Mutating a minibinder against peptide deformylase

This site on peptide deformylase posed a mixed chemical problem. A binder had to meet the backbone of a strand, hydrophobic side chains on a helix, and loops rich in polar and charged groups, while compensating for any hydrogen bonds to water that it displaced. Nobody measured binding here; every structure and outcome was a computed prediction.

Target sequence: MALLPILCFPDPRLHKVAQPVKQVDARIRKQIEDMFETMYDANGIGLAATQVDFHERLIVIDVSQDRDQPLVLINPELVWASDEKQVGEEGCLSVPGIYDGVERSTTVKVKALDENGASREIEAEGLLAICIQHEMDHLMGKVFVEYLSPLKRNRIKTKLVKMQKQAAH

Starting minibinder, 68 residues: QSKLIKIKIDGKDVYVRHYREDGVDYFKYYWRLSKKDPTLFLLFSYYTVKDGKPKKHYGFYPVRLKLQ

Folding the sequences together gives this model.
């Protein structure tokens, strides 16, 4: 298992649209393993492959308090999303130190493959529903700052570029 | 600033922070993220109370909380 570099906004690779996984094989299972290690090390509850410069439709999630309920979504597709929505504050490993309100459906149904290539449907609500929608945006090349005003997005961009230069010394 | 209050939910520790901003009360709920770094918490839900009406929100972000 290896730690993967996490891309940070405004890195243009975050805007790439992920392609479908054609085959769930050893290559994909190794990528899943590395993404879980990376997510847990960074204290995240979700990570999309786009965030680690891997441009196939792969998501790893664990919304459990004990960090012991790993969930893999390969080629996820929203089957249904509730008309009921909520606004909740979200952060992102690719936008460190920033959080803001984002509107999401309160309930979603997702069809995806598991790590063995078997198809499954998941009906999610609560934190899991919010996390799934957040991570699926990444696969379409979107980060949550896309929902913010241009002025706020530019301020965040300037702040993060400055932080990255300071970290490089 | 805000005081963290520890409570039990389903036998597990949850931390609650209350503050008021622009006439709205916020009750933010956190898990501890790291056993090694006791200042790391994850927000996982919160309530807003406006005009006596509570509304539950789900959200998520890591945060450092250190109270004096």
């Amino acid at each position: 298992m290896a730690l993967l570099p996490i891309l940070c906004f405004p890195d243009p690779r975050l805007h790439k649209v992920a392609q479908p996984v054609k085959q769930v094989d050893a290559r994909i299972r190794k990528q899943i393993e590395d993404m879980f290690e990376t997510m847990y090390d960074a204290n995240g509850i979700g990570l999309a492959a786009t965030q680690v410069d891997f441009h196939e439709r792969l998501i790893v999630i664990d919304v459990s308090q004990d960090r012991d309920q790993p969930l893999v979504l390969i080629n996820p597709e929203l089957v249904w999303a509730s008309d009921e929505k909520q606004v909740g504050e979200e952060g992102c490993l690719s936008v460190p130190g920033i959080y803001d309100g984002v509107e999401r459906s309160t309930t979603v149904k997702v069809k995806a493959l598991d790590e063995n290539g078997a198809s499954r449907e998941i009906e999610a609500e609560g934190l899991l529903a919010i996390c799934i929608q957040h991570e699926m945006d990444h696969l379409m090349g979107k980060v949550f700052v896309e929902y913010l005003s241009p002025l706020k997005r530019n301020r965040i961009k300037t702040k993060l570029v400055k932080m990255q230069k300071q970290a490089a010394h | 600033q805000s005081k963290l209050i520890k409570i039990k939910i389903d036998g597990k520790d949850v931390y609650v922070r209350h503050y008021r901003e622009d006439g709205v009360d916020y009750f933010k709920y956190y898990w501890r993220l790291s056993k090694k770094d006791p200042t790391l918490f994850l927000l996982f839900s919160y309530y807003t109370v406006k005009d006596g009406k509570p509304k539950k929100h789900y959200g998520f972000y890591p945060v450092r909380l250190k109270l004096q």

A script chose the mutations, all of them in the binder. Each candidate was built from and compared with the current lead, meaning the best design up to that point.

The first candidate changed Trp31 to Arg in the binder's third strand. The tryptophan had rested against target Val63, Ser64, Gln65 and Leu127, with a hydrogen bond to Gln65. With this mutation predicted binding went up, and the candidate became the current lead. Arg31 stayed against Gln65 and hydrogen-bonded to the backbone of Val63 and Ser64, while binder Leu40 settled against target Asn43. A long, flexible hydrogen-bond donor probably suited the loop's carbonyls better than a rigid ring did.

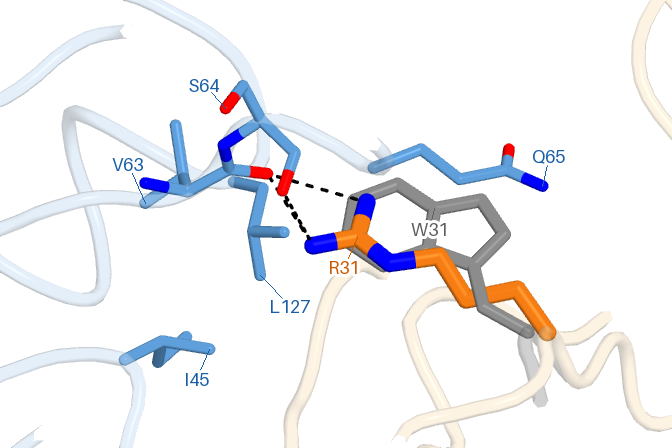
Trp31 to Arg near target Val63, Ser64 and Gln65, with the old side chain gray, the new one orange and target residues blue. In every panel, a dashed line is a polar contact in that particular model; some don't hold up in repeat predictions, and the text doesn't count them.

Tyr61 to Pro, in the sixth strand, replaced a ring that lay against target Glu89 and Tyr99 and hydrogen-bonded to Glu89. With proline included, the binder was expected to underperform the current lead by a wide margin. No reliable binding pose emerged. Proline lacks both the aromatic ring and a backbone NH, and it may have distorted the strand where neighboring binder Phe60 paired with the target.

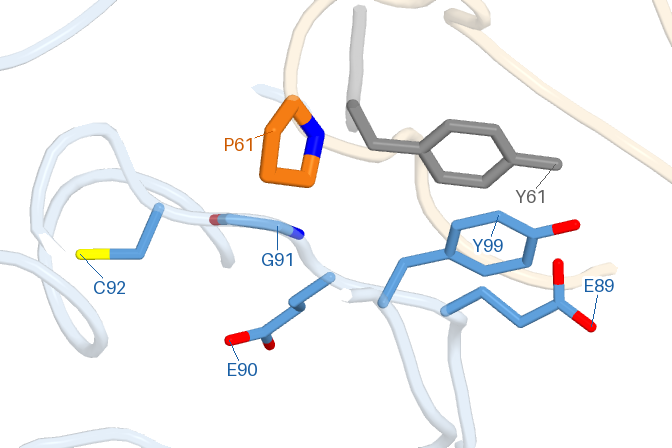
Tyr61 to Pro, laid onto the earlier design's pose, near target Glu89, Gly91 and Tyr99.

Arg31 to Tyr exchanged the side chain that bonded to the backbone of target Val63 and Ser64. With tyrosine engineered in, the target was predicted to find the binder a looser partner. Tyr31 kept only the contact with target Gln65, supporting the idea that the backbone hydrogen bonds were worth more here than aromatic surface.

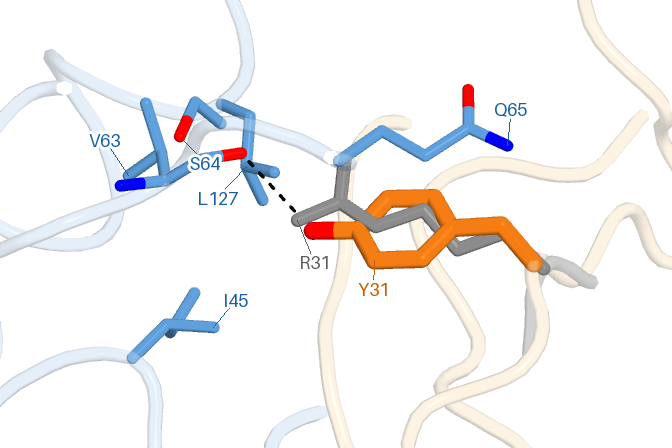
Arg31 to Tyr beside target Val63, Ser64 and Gln65.

The next candidate combined Asp13 to Asn, in the second strand, with Arg31 to Ile. Asp13 had made a backbone hydrogen bond to target Gln65, in the same loop that Arg31 held. Against the target, the pair made for a far worse binder in the prediction, and the complex could not be placed with confidence. Isoleucine's side chain cannot donate hydrogen bonds, a plausible cause, but neither mutation was tested alone.

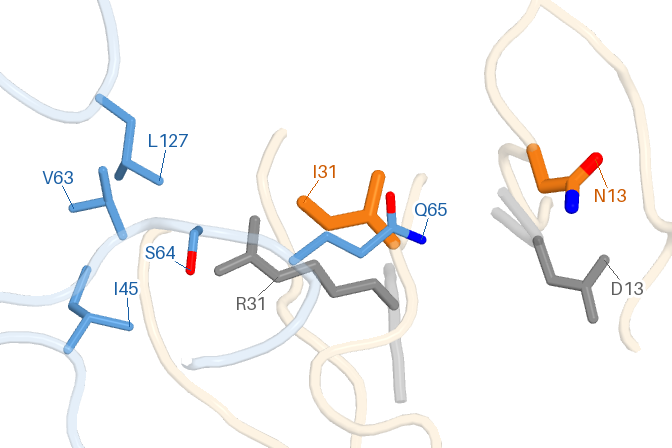
Arg31 to Ile and Asp13 to Asn near target Val63, Ser64 and Gln65.

Leu33 to Ile altered a binder loop residue that leaned on target Asn43. For this variant, predicted affinity rose, and it became the current lead, carrying Arg31 and Ile33. The isoleucine touched target Arg67 as well as Asn43, although binder Leu40 drew back from Asn43. Moving the branch closer to the backbone may have fitted the side chain better between these target loops.

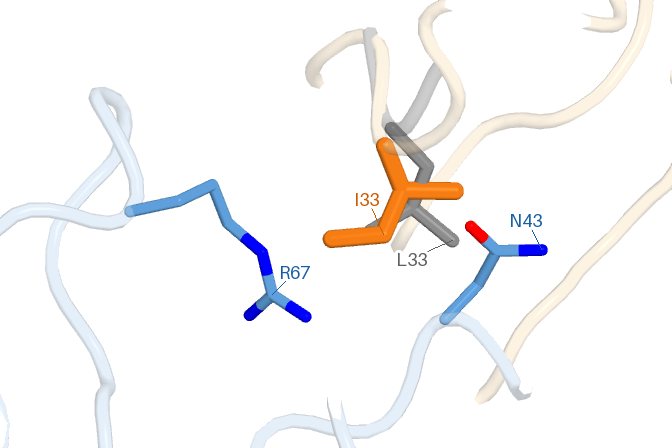
Leu33 to Ile with target Asn43 and Arg67.

Lys28 to Phe, in the third strand, came with Ser34 to Glu, in a loop. The lysine had formed a salt bridge with target Glu89, while the serine only grazed target Asn43. The model's output for the pair was severely impaired binding, with no dependable pose. Phenylalanine could not have kept the salt bridge, though the added glutamate may also have contributed.

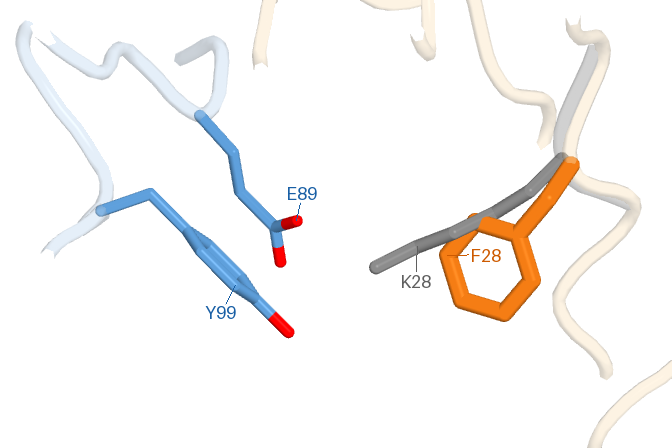
Lys28 to Phe, laid onto the earlier design's pose, near target Glu89 and Tyr99.

Ser45 to Glu changed a fourth-strand residue that had no lasting contact with the target. What happened to computed binding was that it went down sharply. Glu45 made no lasting contact either; binder Tyr58 lost its backbone hydrogen bond to target Gln86, and binder Tyr61 gained contact with target Gly91. These shifts did not clearly explain so large a loss, though a bigger, charged side chain may have disturbed the binder's own sheet.

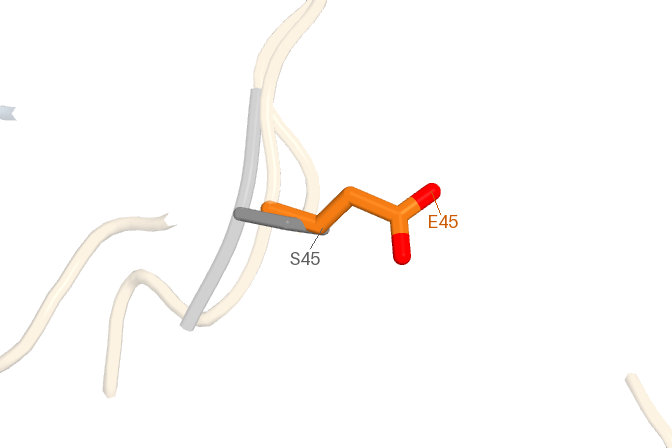
Ser45 to Glu, with no target residue close enough to draw.

Arg31 to Gln and Tyr61 to Val together altered the residues facing the target's Val63 to Gln65 loop and its Glu89 and Tyr99, respectively. As long as both were included, the binder was expected to fall far short of the current lead. Its position on the target was uncertain. Glutamine has less reach than arginine and valine much less surface than tyrosine, so either or both could have been responsible.

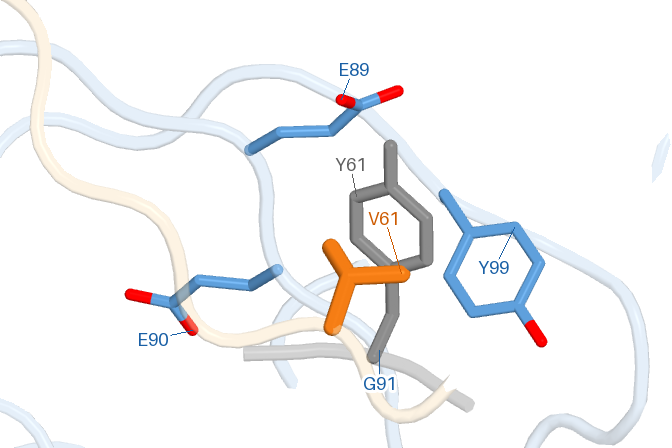
Tyr61 to Val near target Glu89, Gly91 and Tyr99.

Phe60 to Asp replaced a sixth-strand ring nestled among target Ile45, Glu90, Leu127, Ile130, Cys131 and His134. Its backbone also paired with that of target Glu89 and Gly91. Given aspartate here, the target was predicted to find the binder a far looser partner, and no trustworthy pose was found. A small carboxylate would probably have left this largely hydrophobic pocket underfilled and been costly to remove from water.

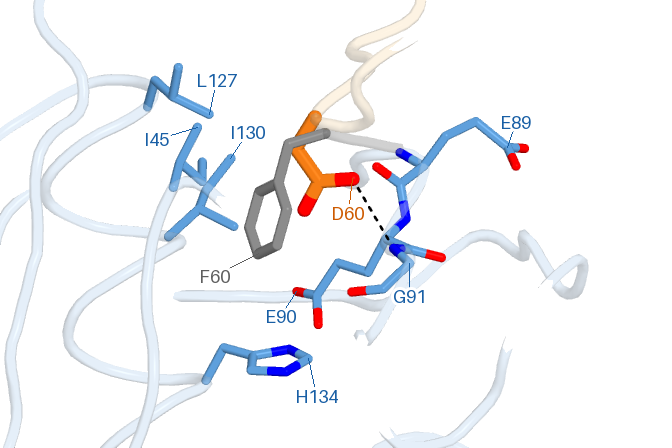
Phe60 to Asp among target Ile45, Leu127, Ile130 and His134.

Ile9 to Glu lay in the first strand, where the isoleucine had no regular contact with the target. It made for an essentially unchanged binder in the prediction and was not carried forward. Glu9 also stayed clear of the target, which may be why its charge was tolerated, although position 45 had shown that this was no guarantee.

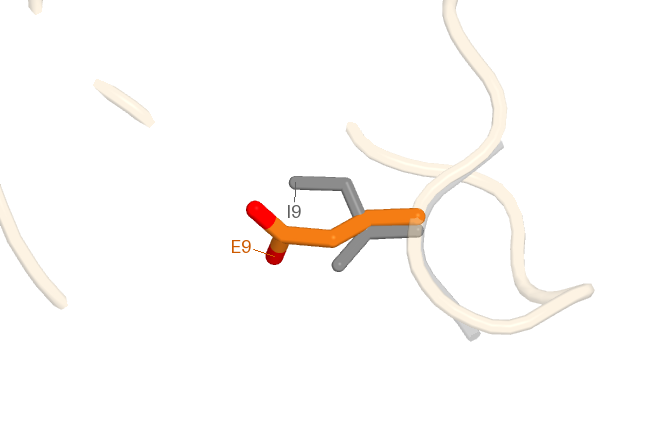
Ile9 to Glu, with no target residue within drawing distance.

Phe44 to Met, in the fourth strand, was paired with His57 to Phe, in the fifth. Phe44 had only brushed target Leu127, whereas His57 hydrogen-bonded to the backbone of target Val87. For this variant, modelled affinity fell steeply relative to the current lead, and no convincing complex formed. Phenylalanine's side chain could not supply histidine's hydrogen bond, but methionine might also have upset packing within the binder.

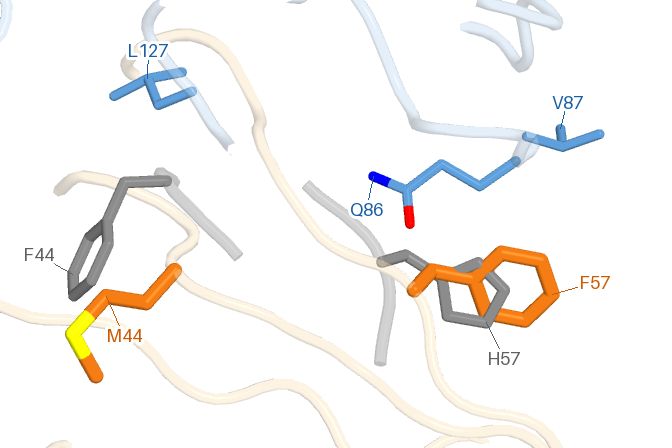
His57 to Phe and Phe44 to Met near target Gln86, Val87 and Leu127.

Another candidate joined Leu43 to Glu, in the fourth strand, with Tyr61 to Met. Leu43 had scarcely reached target Glu89, while Tyr61 bonded to it and lay against target Tyr99. The model returned greatly impaired binding. Met61 still touched both residues but made no hydrogen bond, and Glu43 remained at the fringe of Glu89. Binder Lys28 lost its salt bridge, and binder Ile33 and Tyr46 parted from target Arg67 and Gly88, though binder Lys12 and Phe60 gained packing with target Asp66 and Gly91. Repulsion between the glutamates and loss of the ring were both possible causes.

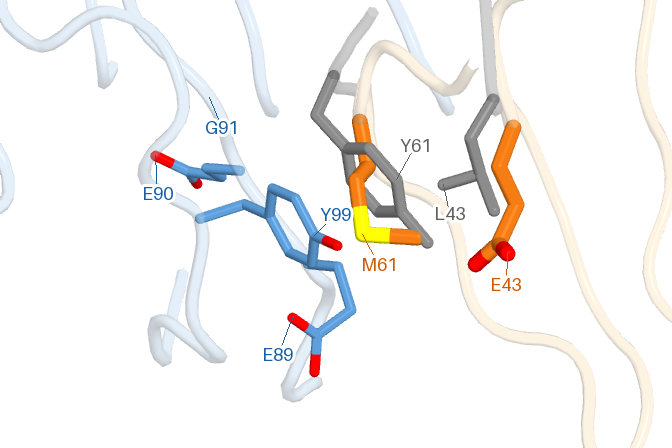
Tyr61 to Met and Leu43 to Glu near target Glu89 and Tyr99.

Leu40 to Val shortened a fourth-strand side chain that made only glancing contact with target Asn43. Predicted binding more or less stayed put, and the current lead kept its leucine. Val40 did settle against Asn43, but a small hydrophobic contact with a polar residue apparently added little.

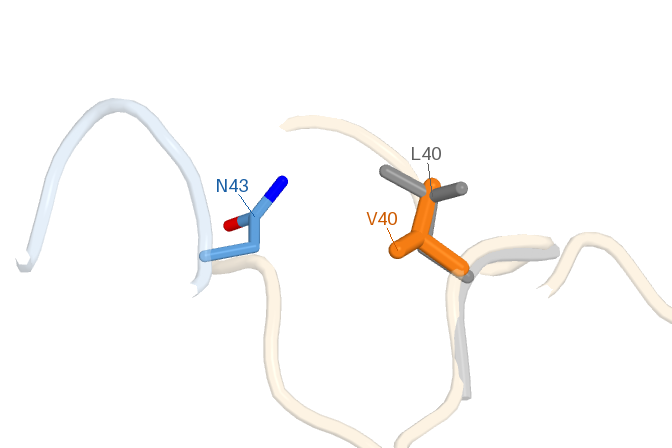
Leu40 to Val beside target Asn43.

Thr39 to Asn affected a binder loop residue with no consistent partner on the target. With asparagine included, the binder was expected to track the current lead closely, and the mutation was not kept. Asn39 found no partner either. Binder Leu40 moved against target Asn43, again suggesting that this contact mattered little.

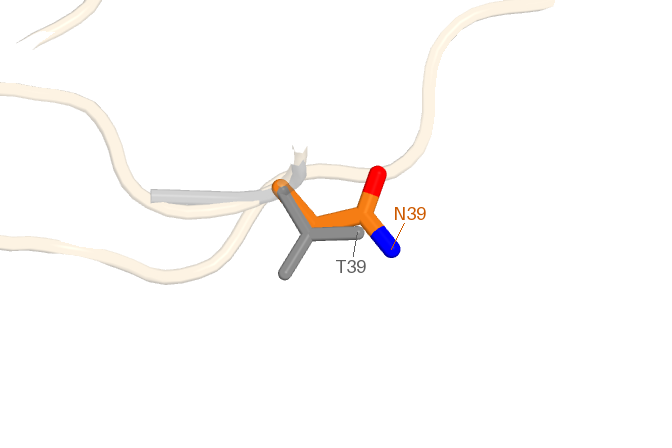
Thr39 to Asn, with no target residue near enough to show.

Arg17 to Gln, in the second strand, came with Pro62 to Thr, in the sixth. Neither original residue had engaged the target steadily. With both engineered in, the target was predicted to find the binder a tighter partner, and both joined Arg31 and Ile33 in the current lead. Thr62 hydrogen-bonded to the backbone of target Asn43, while Gln17 stayed out of the interface. Binder Phe60 lost contact with target Glu90, and binder Tyr61 lost its hydrogen bond to target Glu89. Threonine can donate hydrogen bonds where proline cannot, which offered a likely explanation, but the two mutations were not separated.

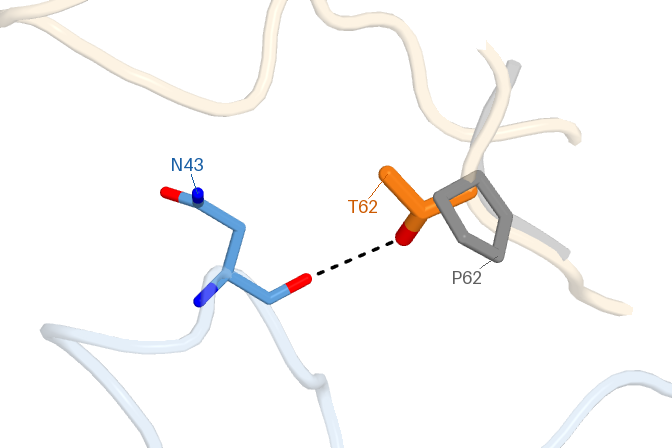
Pro62 to Thr beside target Asn43.

Lys3 to Pro, at a loop position without stable target contact, was combined with Thr62 to Pro, which reverted the residue bonded to target Asn43. The pair made for a much worse predicted binder. Neither proline engaged the target, and binder Arg31 sat close to the like charge of target Arg67, although binder Phe60 regained target Glu90. The result fitted a useful role for Thr62, but Pro3 could have done harm of its own.

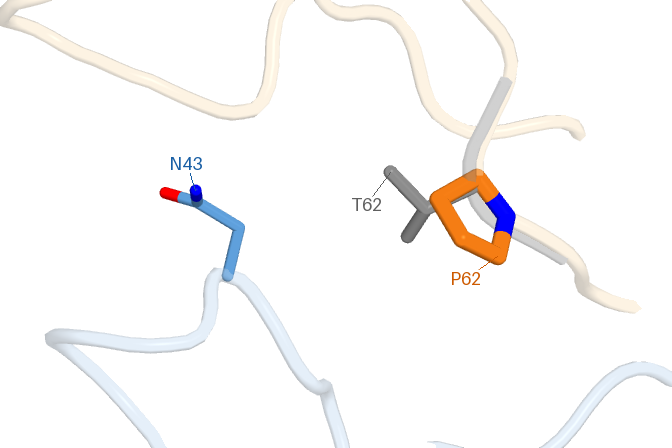
Thr62 to Pro beside target Asn43.

Tyr61 to Met was then made alone, replacing a ring that still rested on target Glu89 and Tyr99. For this variant, predicted affinity fell far below that of the current lead. Met61 touched only Tyr99, and both the salt bridge from binder Lys28 to Glu89 and the hydrogen bond from binder Thr62 to target Asn43 disappeared. Since the tyrosine's own hydrogen bond was already absent, its broad ring was probably what mattered, perhaps by holding nearby contacts in place. That reading also fitted the proline and valine candidates.

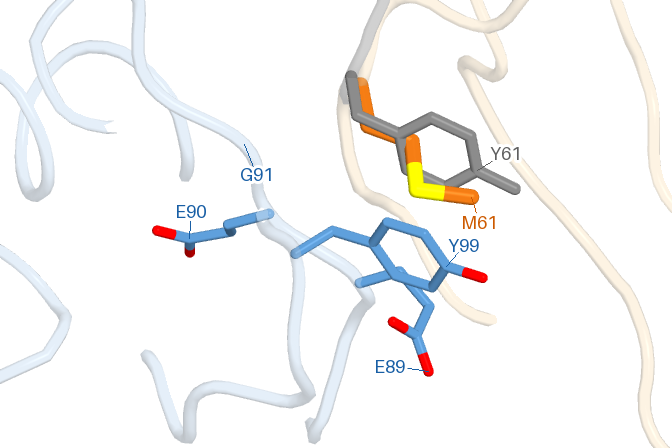
Tyr61 to Met near target Glu89, Gly91 and Tyr99.

The best design overall carried Arg17 to Gln, Trp31 to Arg, Leu33 to Ile and Pro62 to Thr. It was predicted to bind far better than the starting design, and its interface was modelled with confidence.

Final sequence: QSKLIKIKIDGKDVYVQHYREDGVDYFKYYRRISKKDPTLFLLFSYYTVKDGKPKKHYGFYTVRLKLQ

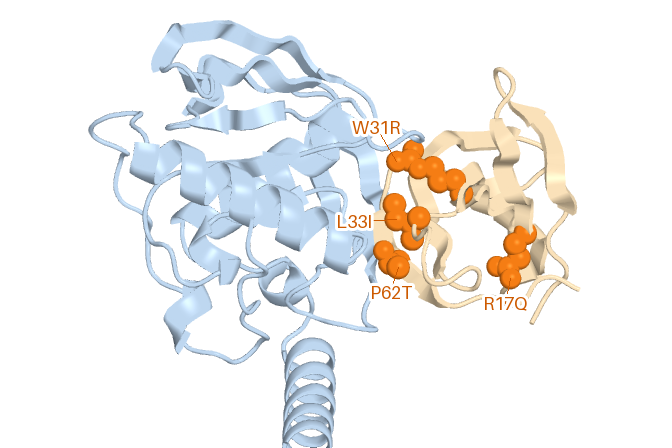
The whole final complex, with the target pale blue, the binder pale orange and the side chains that differ from the start as orange spheres.

Taken together, the predictions favored a binder anchored by its sixth strand. Binder Phe60 paired with the backbone of target Glu89 and Gly91 and put a hydrophobic ring among target Ile45, Leu127, Ile130, Cys131 and His134, while binder Tyr61 laid another ring against target Glu89 and Tyr99. Around this anchor they favored hydrogen bonds to the target's backbone, from a long donor, arginine, at position 31 and probably from a small polar residue, threonine, at 62. Isoleucine was preferred to leucine at 33. A positive charge at 28 and a hydrogen-bonding side chain at 57 also appeared useful, though both were mutated only in pairs.

Other contacts persisted without being tested by mutation: binder Lys12 with target Gln65 and Asp66, binder Leu42 with target Ile45, binder Tyr46 with target Gly88 and Glu89, and binder Tyr58 with target Gln86, Gly126 and Leu127. The mutations at binder positions 9, 39 and 40 made little difference. The predictions argued against an acidic residue at 60 or 45, an aromatic ring in place of arginine at 31, and loss of the ring at 61. Less certainly, they also argued against proline at 62 and added negative charge near target Glu89.